# Substitutions in a minibinder against a Streptomyces DUF7848 protein

The target was a DUF7848 domain-containing protein from Streptomyces.

Target sequence: MSKPAAEWMLHPMAPSLNPPRHLVECRVCRDFSAPEPDASDADLWATSHAEATDHQDFRFAAIDYVRASRMRRILPDQADDVG

Starting binder sequence: SISSKDIYGIKLTLRLDENGNPTVESATLFDKNGNPIPVVRAELHRVGDGFLLKIYLDEDDDDVIYLLIEDEDGELEPFAKQ

In silico complex, binder last:
């Protein structure tokens, strides 16, 4: 408990400027593709994974971007506030 | 049920694990009215030069939201480096 947690706020980004990425997760082993600009590359990952493993249960997702802004924590040691 | 379109904000609390990687201590999702959306847990995965946030909405991994984090200022670096 010696290191404090840090906080971020995440906000949706405009899809027109940040097109969604495509990803597939194997629900049997929980491995997943890289996020891809083209959905066909996620499809290819799933096909290749199934050929290699015989796993046949996948989750496909179109993934949006969020922007992260760190909530200010400038002084890591704030136990005592000395002026 | 809930999709990424229902999310208007996310408060994410991170800490470093023993390997120096950020891990999710808590995640709170907010709808358009500022009300919290229940979350079971969240995971942060390194993917290329960025991070994938996987949010679990139920215990059985049937209801999951994925988001890509654009870290404009590089603030997801290890917290011990200040």
């Amino acid at each position: 408990m010696s290191k404090p947690a840090a906080e971020w706020m995440l906000h949706p980004m405009a899809p027109s400027l940040n097109p969604p990425r495509h990803l597939v997760e194997c629900r049997v082993c929980r491995d997943f593709s890289a996020p891809e600009p083209d959905a066909s590359d996620a499809d290819l990952w799933a096909t290749s994974h199934a050929e290699a493993t015989d796993h046949q249960d996948f989750r496909f997702a179109a993934i949006d971007y969020v922007r992260a802004s760190r909530m200010r924590r400038i002084l890591p040691d704030q136990a005592d506030d000395v002026g | 049920s809930i999709s990424s379109k229902d999310i208007y904000g996310i408060k994410l609390t991170l800490r470093l694990d023993e390997n120096g990687n950020p891990t999710v201590e808590s995640a709170t999702l907010f709808d358009k009215n500022g009300n919290p959306i229940p979350v079971v847990r969240a995971e942060l995965h390194r993917v290329g030069d960025g991070f994938l946030l996987k949010i679990y909405l139920d215990e059985d991994d049937d209801d999951v939201i994925y988001l890509l984090i654009e870290d404009e200022d590089g603030e997801l670096e290890p917290f011990a480096k200040q």

All structures and binding effects described here were inferred by computation rather than measured.

## Y8K and L76I

The starting binder served as the first template and received Y8K and L76I. Tyr8 had grazed target His11 and Pro12, while loop residue Leu76 rested on target Trp8. The modelled interface improved, and this variant became the template. Lys8 and Ile76 kept the same partners, so the contacts did not explain the gain.

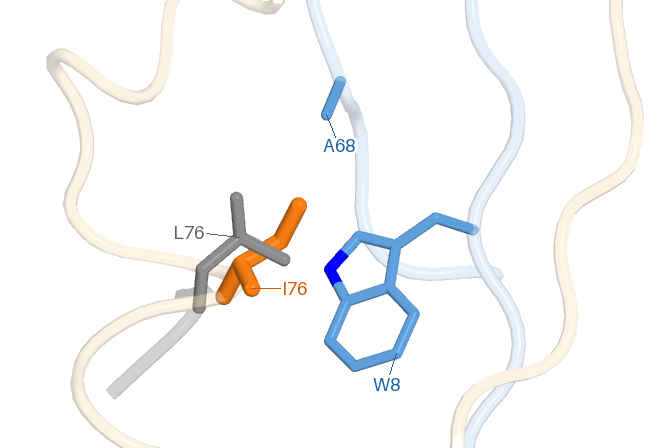
L76I beside target Trp8 and Ala68, with the old side chain gray, the new one orange and target residues blue. The close-ups each come from a single predicted structure, whose polar contacts are dashed; the description keeps to bonds found in a majority of the models.

## G9S and L68M

G9S altered a glycine near target Met9 and Leu10, and L68M a fifth-strand leucine lying against target Arg21, Pro35 and Tyr65. The variant roughly matched the template in silico and was not adopted. Ser9 remained peripheral, while Met68 exchanged target Arg21 for Ile63, plausibly preserving enough hydrophobic packing.

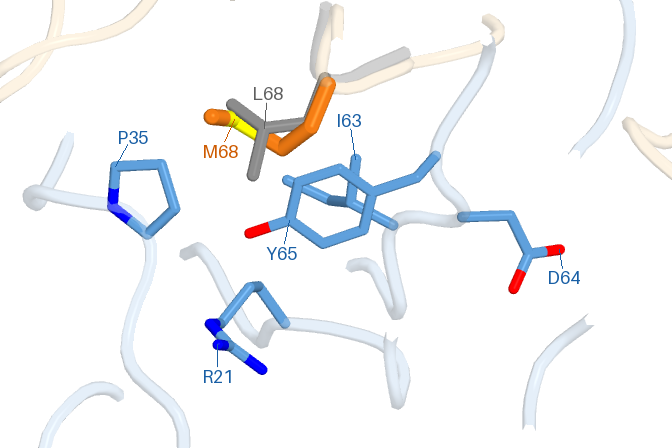
L68M among target Arg21, Pro35, Ile63 and Tyr65.

## D61A and L67Q

D61A removed a loop carboxylate paired with target Arg30 and Arg59, and L67Q replaced a leucine touching target Val66. The modelled interface deteriorated sharply. Ala61 retained only its backbone hydrogen bond to Arg59, and Gln67 still met Val66. Either the lost salt bridges or a polar amide against valine could have been responsible.

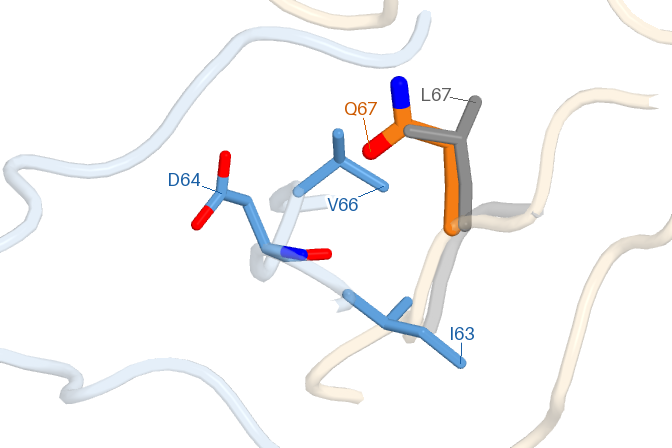
L67Q near target Ile63, Asp64 and Val66.

## K11Y, L68S and E70Q

This variant combined K11Y, where lysine skimmed target residues Glu7 to Met9, with L68S at the Arg21, Pro35 and Tyr65 patch and E70Q beside target Met13. It underperformed the template badly in silico. Tyr11 and Gln70 both gained contacts, but Ser68 packed only against Tyr65, although its backbone hydrogen bonds survived. Loss of the leucine's nonpolar bulk was a likely cause.

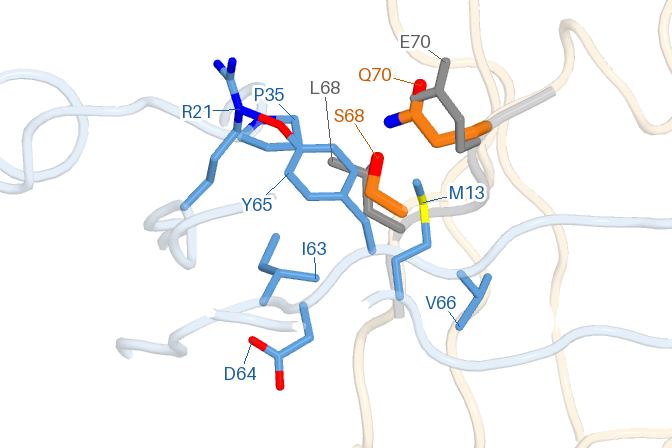
L68S and E70Q with target Met13, Arg21, Pro35 and Tyr65.

## L14Q and E75G

L14Q changed a first-strand leucine that leaned on target Trp8, and E75G a loop glutamate at the interface margin. The modelled interface was essentially unchanged in quality, and the template was retained. Gln14 kept the backbone pairing with target Ala6 and hydrogen-bonded to Trp8, while binder Leu12 gained packing against that ring, perhaps compensating.

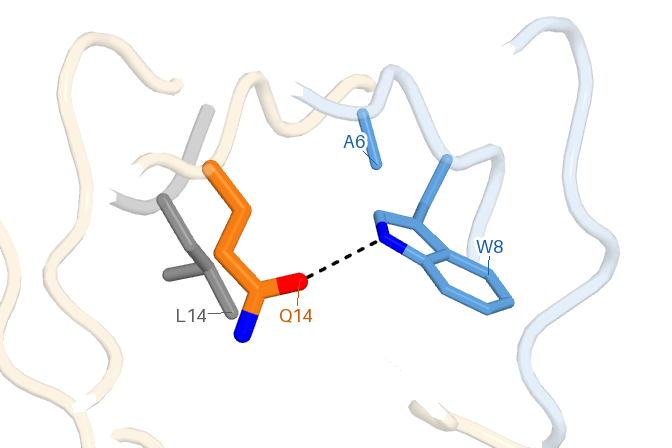
L14Q beside target Ala6 and Trp8.

## L12K and L68F

Two leucines were replaced in L12K and L68F: the first had covered target Leu10, the second target Arg21, Pro35 and Tyr65. In silico, the variant fell far short of the template. It could not be placed reliably on the target, so a charge beside Leu10 and an ill-fitting ring remained only conjectured causes.

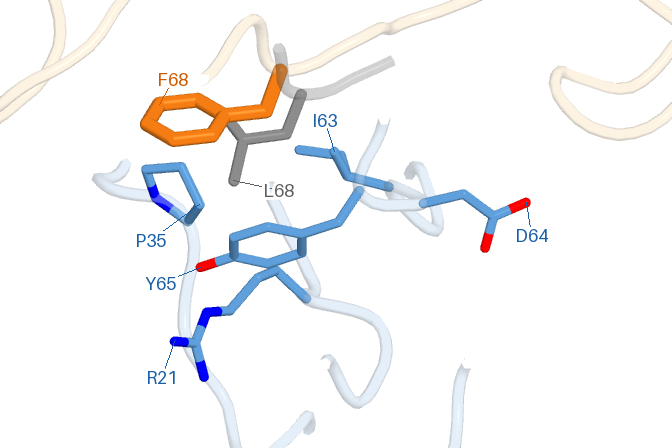
L68F with target Arg21, Pro35, Ile63 and Tyr65.

## L68E and I69A

L68E placed an acid at that same patch, while I69A shortened a neighbor touching target Leu10 and Val66. The modelled interface deteriorated severely, and no dependable binding geometry emerged. Removing two consecutive large hydrophobic side chains probably deprived the fifth strand of its packing.

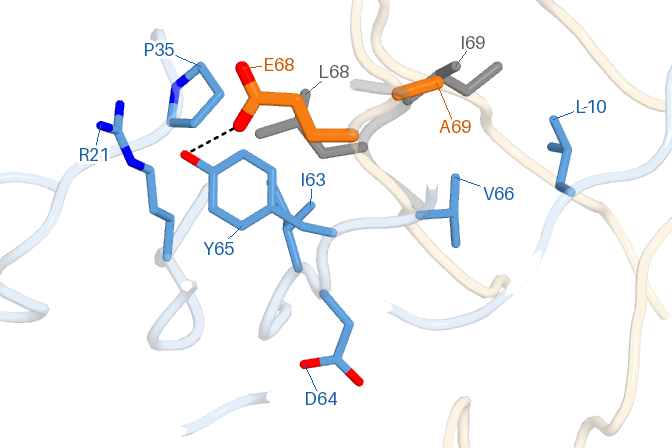
L68E and I69A with target Leu10, Pro35, Tyr65 and Val66.

## D61G and E70W

D61G removed the aspartate bridging target Arg30 and Arg59, and E70W enlarged the residue against target Met13. The variant performed about as well as the template in silico and was not carried forward. Gly61 made a backbone hydrogen bond to Arg30, and Trp70 additionally reached target Asn18 and Tyr65. Either the salt bridges were dispensable or the new contacts offset their loss.

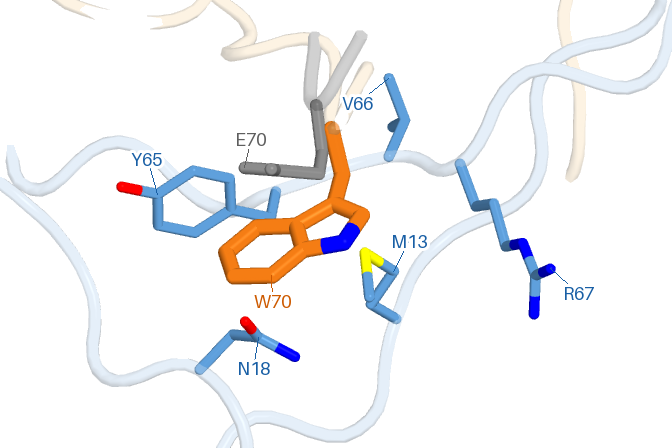
E70W beside target Met13, Asn18 and Tyr65.

## I10L, L53M and E70F

I10L, L53M and E70F were introduced together. Binder Ile10 had met target Leu10 through both backbone and side chain, Leu53 had only brushed it, and Glu70 had touched target Met13. A large deterioration of the modelled interface followed. Residue 10 shifted its backbone bond to target Trp8, binder Leu12 lost its packing, Met53 had no stable partner, and Phe70 added target Arg67. Disturbed first-strand pairing was a possible explanation.

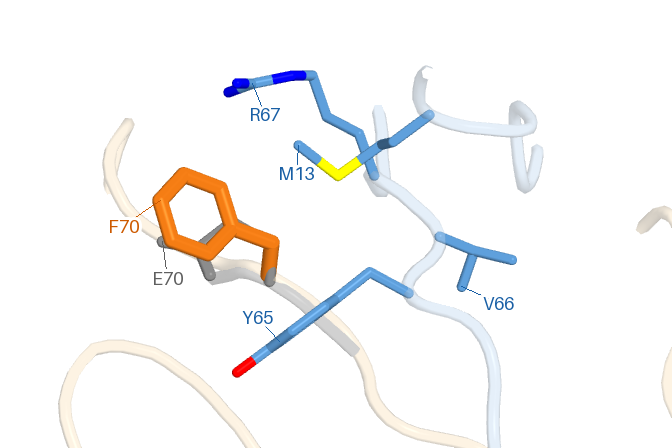
E70F beside target Met13, Tyr65 and Arg67.

## L52F, D61E and I69K

L52F enlarged a fourth-strand leucine nestled among target Leu23, Phe32 and Ile63. It came with D61E, at the arginine salt bridges, and I69K, against target Leu10 and Val66. The variant greatly underperformed in silico and yielded no trustworthy pose. Crowding at position 52 or charge at the nonpolar site of position 69 may have contributed.

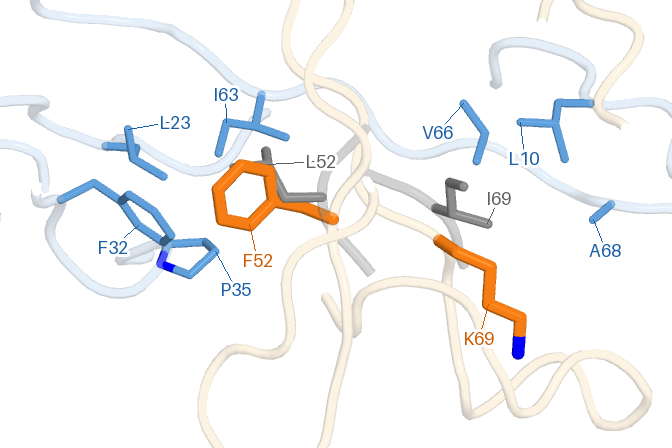
L52F and I69K with target Leu10, Leu23, Phe32, Ile63 and Val66.

## I10D, E75F and Q82V

I10D replaced the isoleucine on target Leu10, E75F a marginal loop glutamate, and Q82V a terminal residue without lasting contacts. The modelled interface deteriorated markedly. Phe75 gained packing against target Trp8 and Ala68, Val82 stayed free, and Asp10 kept its backbone bond. The cost of desolvating a carboxylate against leucine was the likeliest reason.

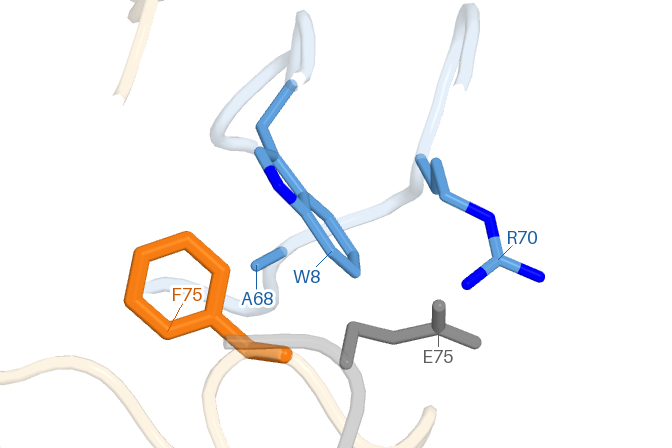
E75F near target Trp8, Ala68 and Arg70.

## S4T, T13L and L14I

S4T altered a loop serine hydrogen-bonded to target Asp64, T13L a threonine skirting target residues Ala5 to Glu7, and L14I the leucine on target Trp8. This variant outperformed the template in silico and replaced it. Thr4 kept the hydrogen bond and added packing against target Pro12, while Leu13 stayed peripheral. Ile14 retained Trp8, against which binder Pro78 took over from Ile76. The extra methyl of Thr4 and the strand preference of β-branched Ile14 may have helped, though neither was tested alone.

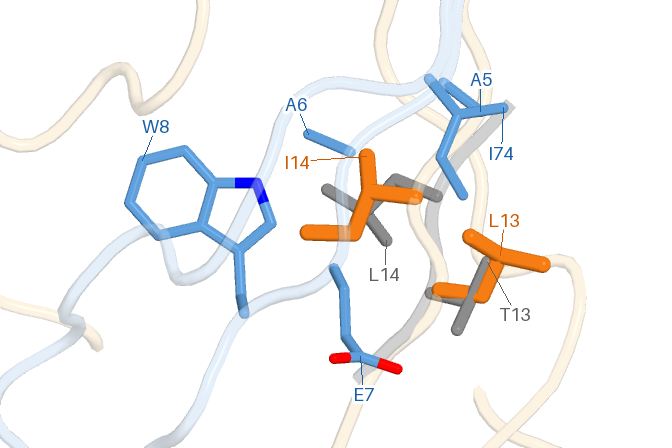
L14I and T13L with target Ala6, Glu7, Trp8 and Ile74.

## I10V, I14L and L68Y

I10V trimmed the side chain on target Leu10, I14L restored leucine at target Trp8, and L68Y introduced a ring among target Arg21, Pro35, Ile63 and Tyr65. Against the new template, the modelled interface deteriorated steeply. Val10 and Leu14 kept their partners, but Tyr68 lost Arg21 and Ile63, and binder Leu12 no longer packed against Leu10. Poorer fit on either strand could have accounted for this.

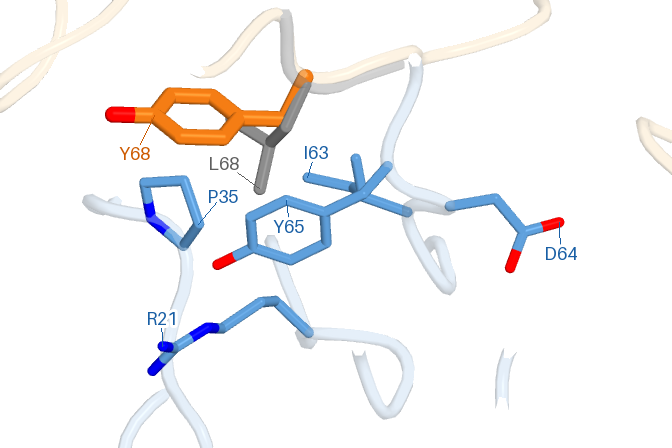
L68Y among target Arg21, Pro35, Ile63 and Tyr65.

## L52A, Y66I and Q82M

L52A and Y66I shrank two residues that shared target Leu23 and Ile63, and Q82M changed the loosely engaged terminus. Tyr66 had also hydrogen-bonded to target Glu25 and Arg59. The variant underperformed by a wide margin in silico, with no credible docked arrangement. Hollowing this hydrophobic cluster and removing the hydroxyl probably mattered most.

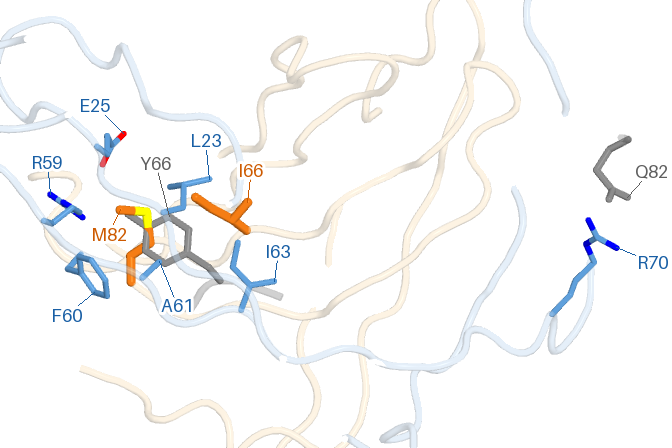
Y66I and Q82M with target Leu23, Glu25, Arg59, Ile63 and Arg70.

## L13T, I14L and F30W

L13T and I14L reverted the positions beside target Glu7 and Trp8, while F30W enlarged a second-strand residue lacking a regular target partner. The modelled interface deteriorated. Thr13 packed against Glu7 and Trp30 against target Met9, but binder Arg15 lost its packing with target Lys3, and binder Leu16 its backbone bond to target Pro4. The end of the first strand may have loosened.

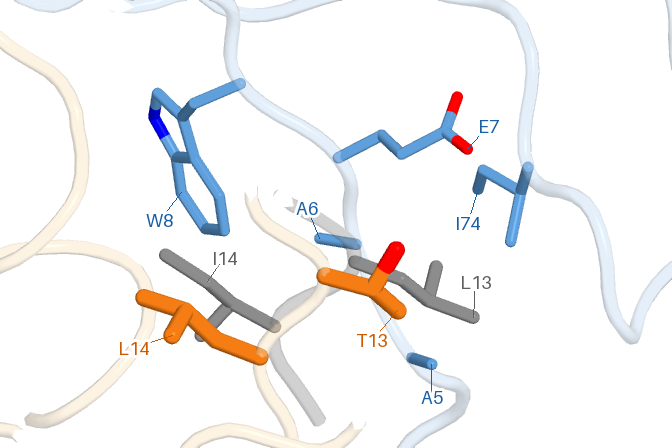
I14L and L13T with target Ala6, Glu7, Trp8 and Ile74.

## I10Y, K54A and Y66E

I10Y changed the partner of target Leu10, while K54A and Y66E replaced residues that held target Glu25 by a salt bridge and a hydrogen bond, respectively. In silico, the variant underperformed heavily. Tyr10 lost its backbone bond, Ala54 disengaged, and Glu66 kept only target Ala61 and Ile63. Weakened strand pairing and an acid near the now unpartnered Glu25 were both plausible causes.

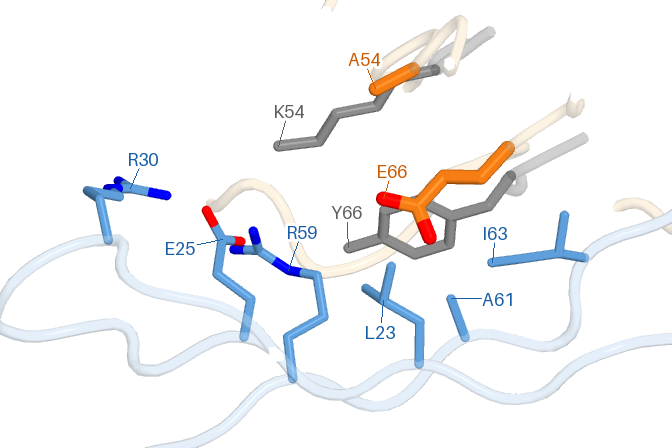
Y66E and K54A with target Leu23, Glu25, Arg30 and Arg59.

## L68M and E72P

L68M revisited the leucine contacting target Arg21, Pro35, Ile63 and Tyr65, now with E72P in a loop grazing target Arg67. The variant underperformed the template in silico. Met68 again lacked the Arg21 contact, Pro72 merely brushed target Ala68, and binder Pro78 left target Trp8. Because methionine had been tolerated earlier, proline's backbone constraint was a reasonable suspect, although the template had since changed.

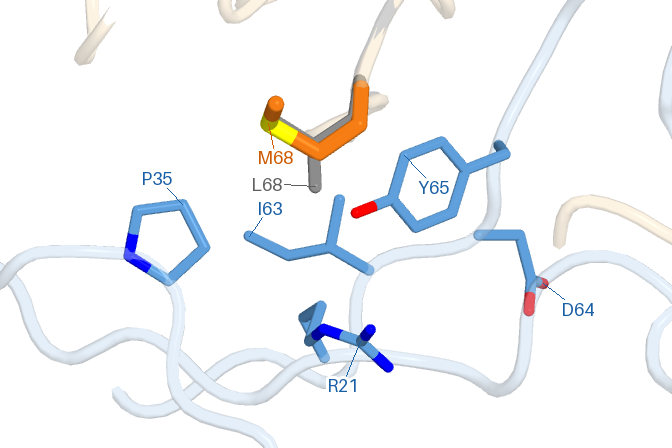
L68M beside target Arg21, Pro35, Ile63 and Tyr65.

## The design carrying S4T, Y8K, T13L, L14I and L76I

The best design came from the twelfth variant, which inherited the substitutions of the first. It far outperformed the starting binder in silico, and its interface was predicted with confidence.

Final binder sequence: SISTKDIKGIKLLIRLDENGNPTVESATLFDKNGNPIPVVRAELHRVGDGFLLKIYLDEDDDDVIYLLIEDEDGEIEPFAKQ

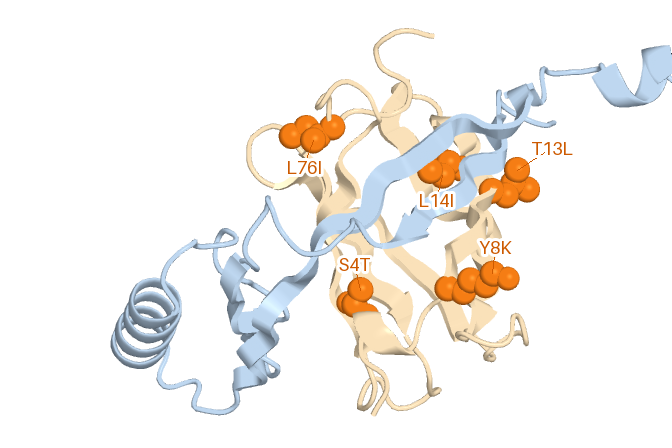
The final complex, with the target pale blue, the binder pale orange and side chains differing from the start as orange spheres.

The predictions favored a binder that paired two strands with the target backbone. Binder residues 10, 12, 14 and 16 bonded to target Leu10, Trp8, Ala6 and Pro4, and residues 68 and 70 to target Asp64, Val66 and Ala68. The preferred packing was largely aliphatic: binder Ile10, Leu12 and Ile69 around target Leu10, Leu67 on target Val66, Leu52 against target Leu23 and Phe32, and Leu68 against target Pro35 and Tyr65. Binder Tyr66 combined packing with hydrogen bonds and, with Lys54, satisfied target Glu25.

Positions 14, 61, 70 and 75 accepted quite different side chains in some combinations, although the best model retained Ile14 and an acidic loop facing target Arg27 and Arg30. The predictions disfavored variants with charge at positions 10, 12, 66, 68 or 69, or with small or aromatic replacements for Leu52 and Leu68, even where contacts were gained elsewhere. Since every variant carried several substitutions, these preferences remained inferences from combinations.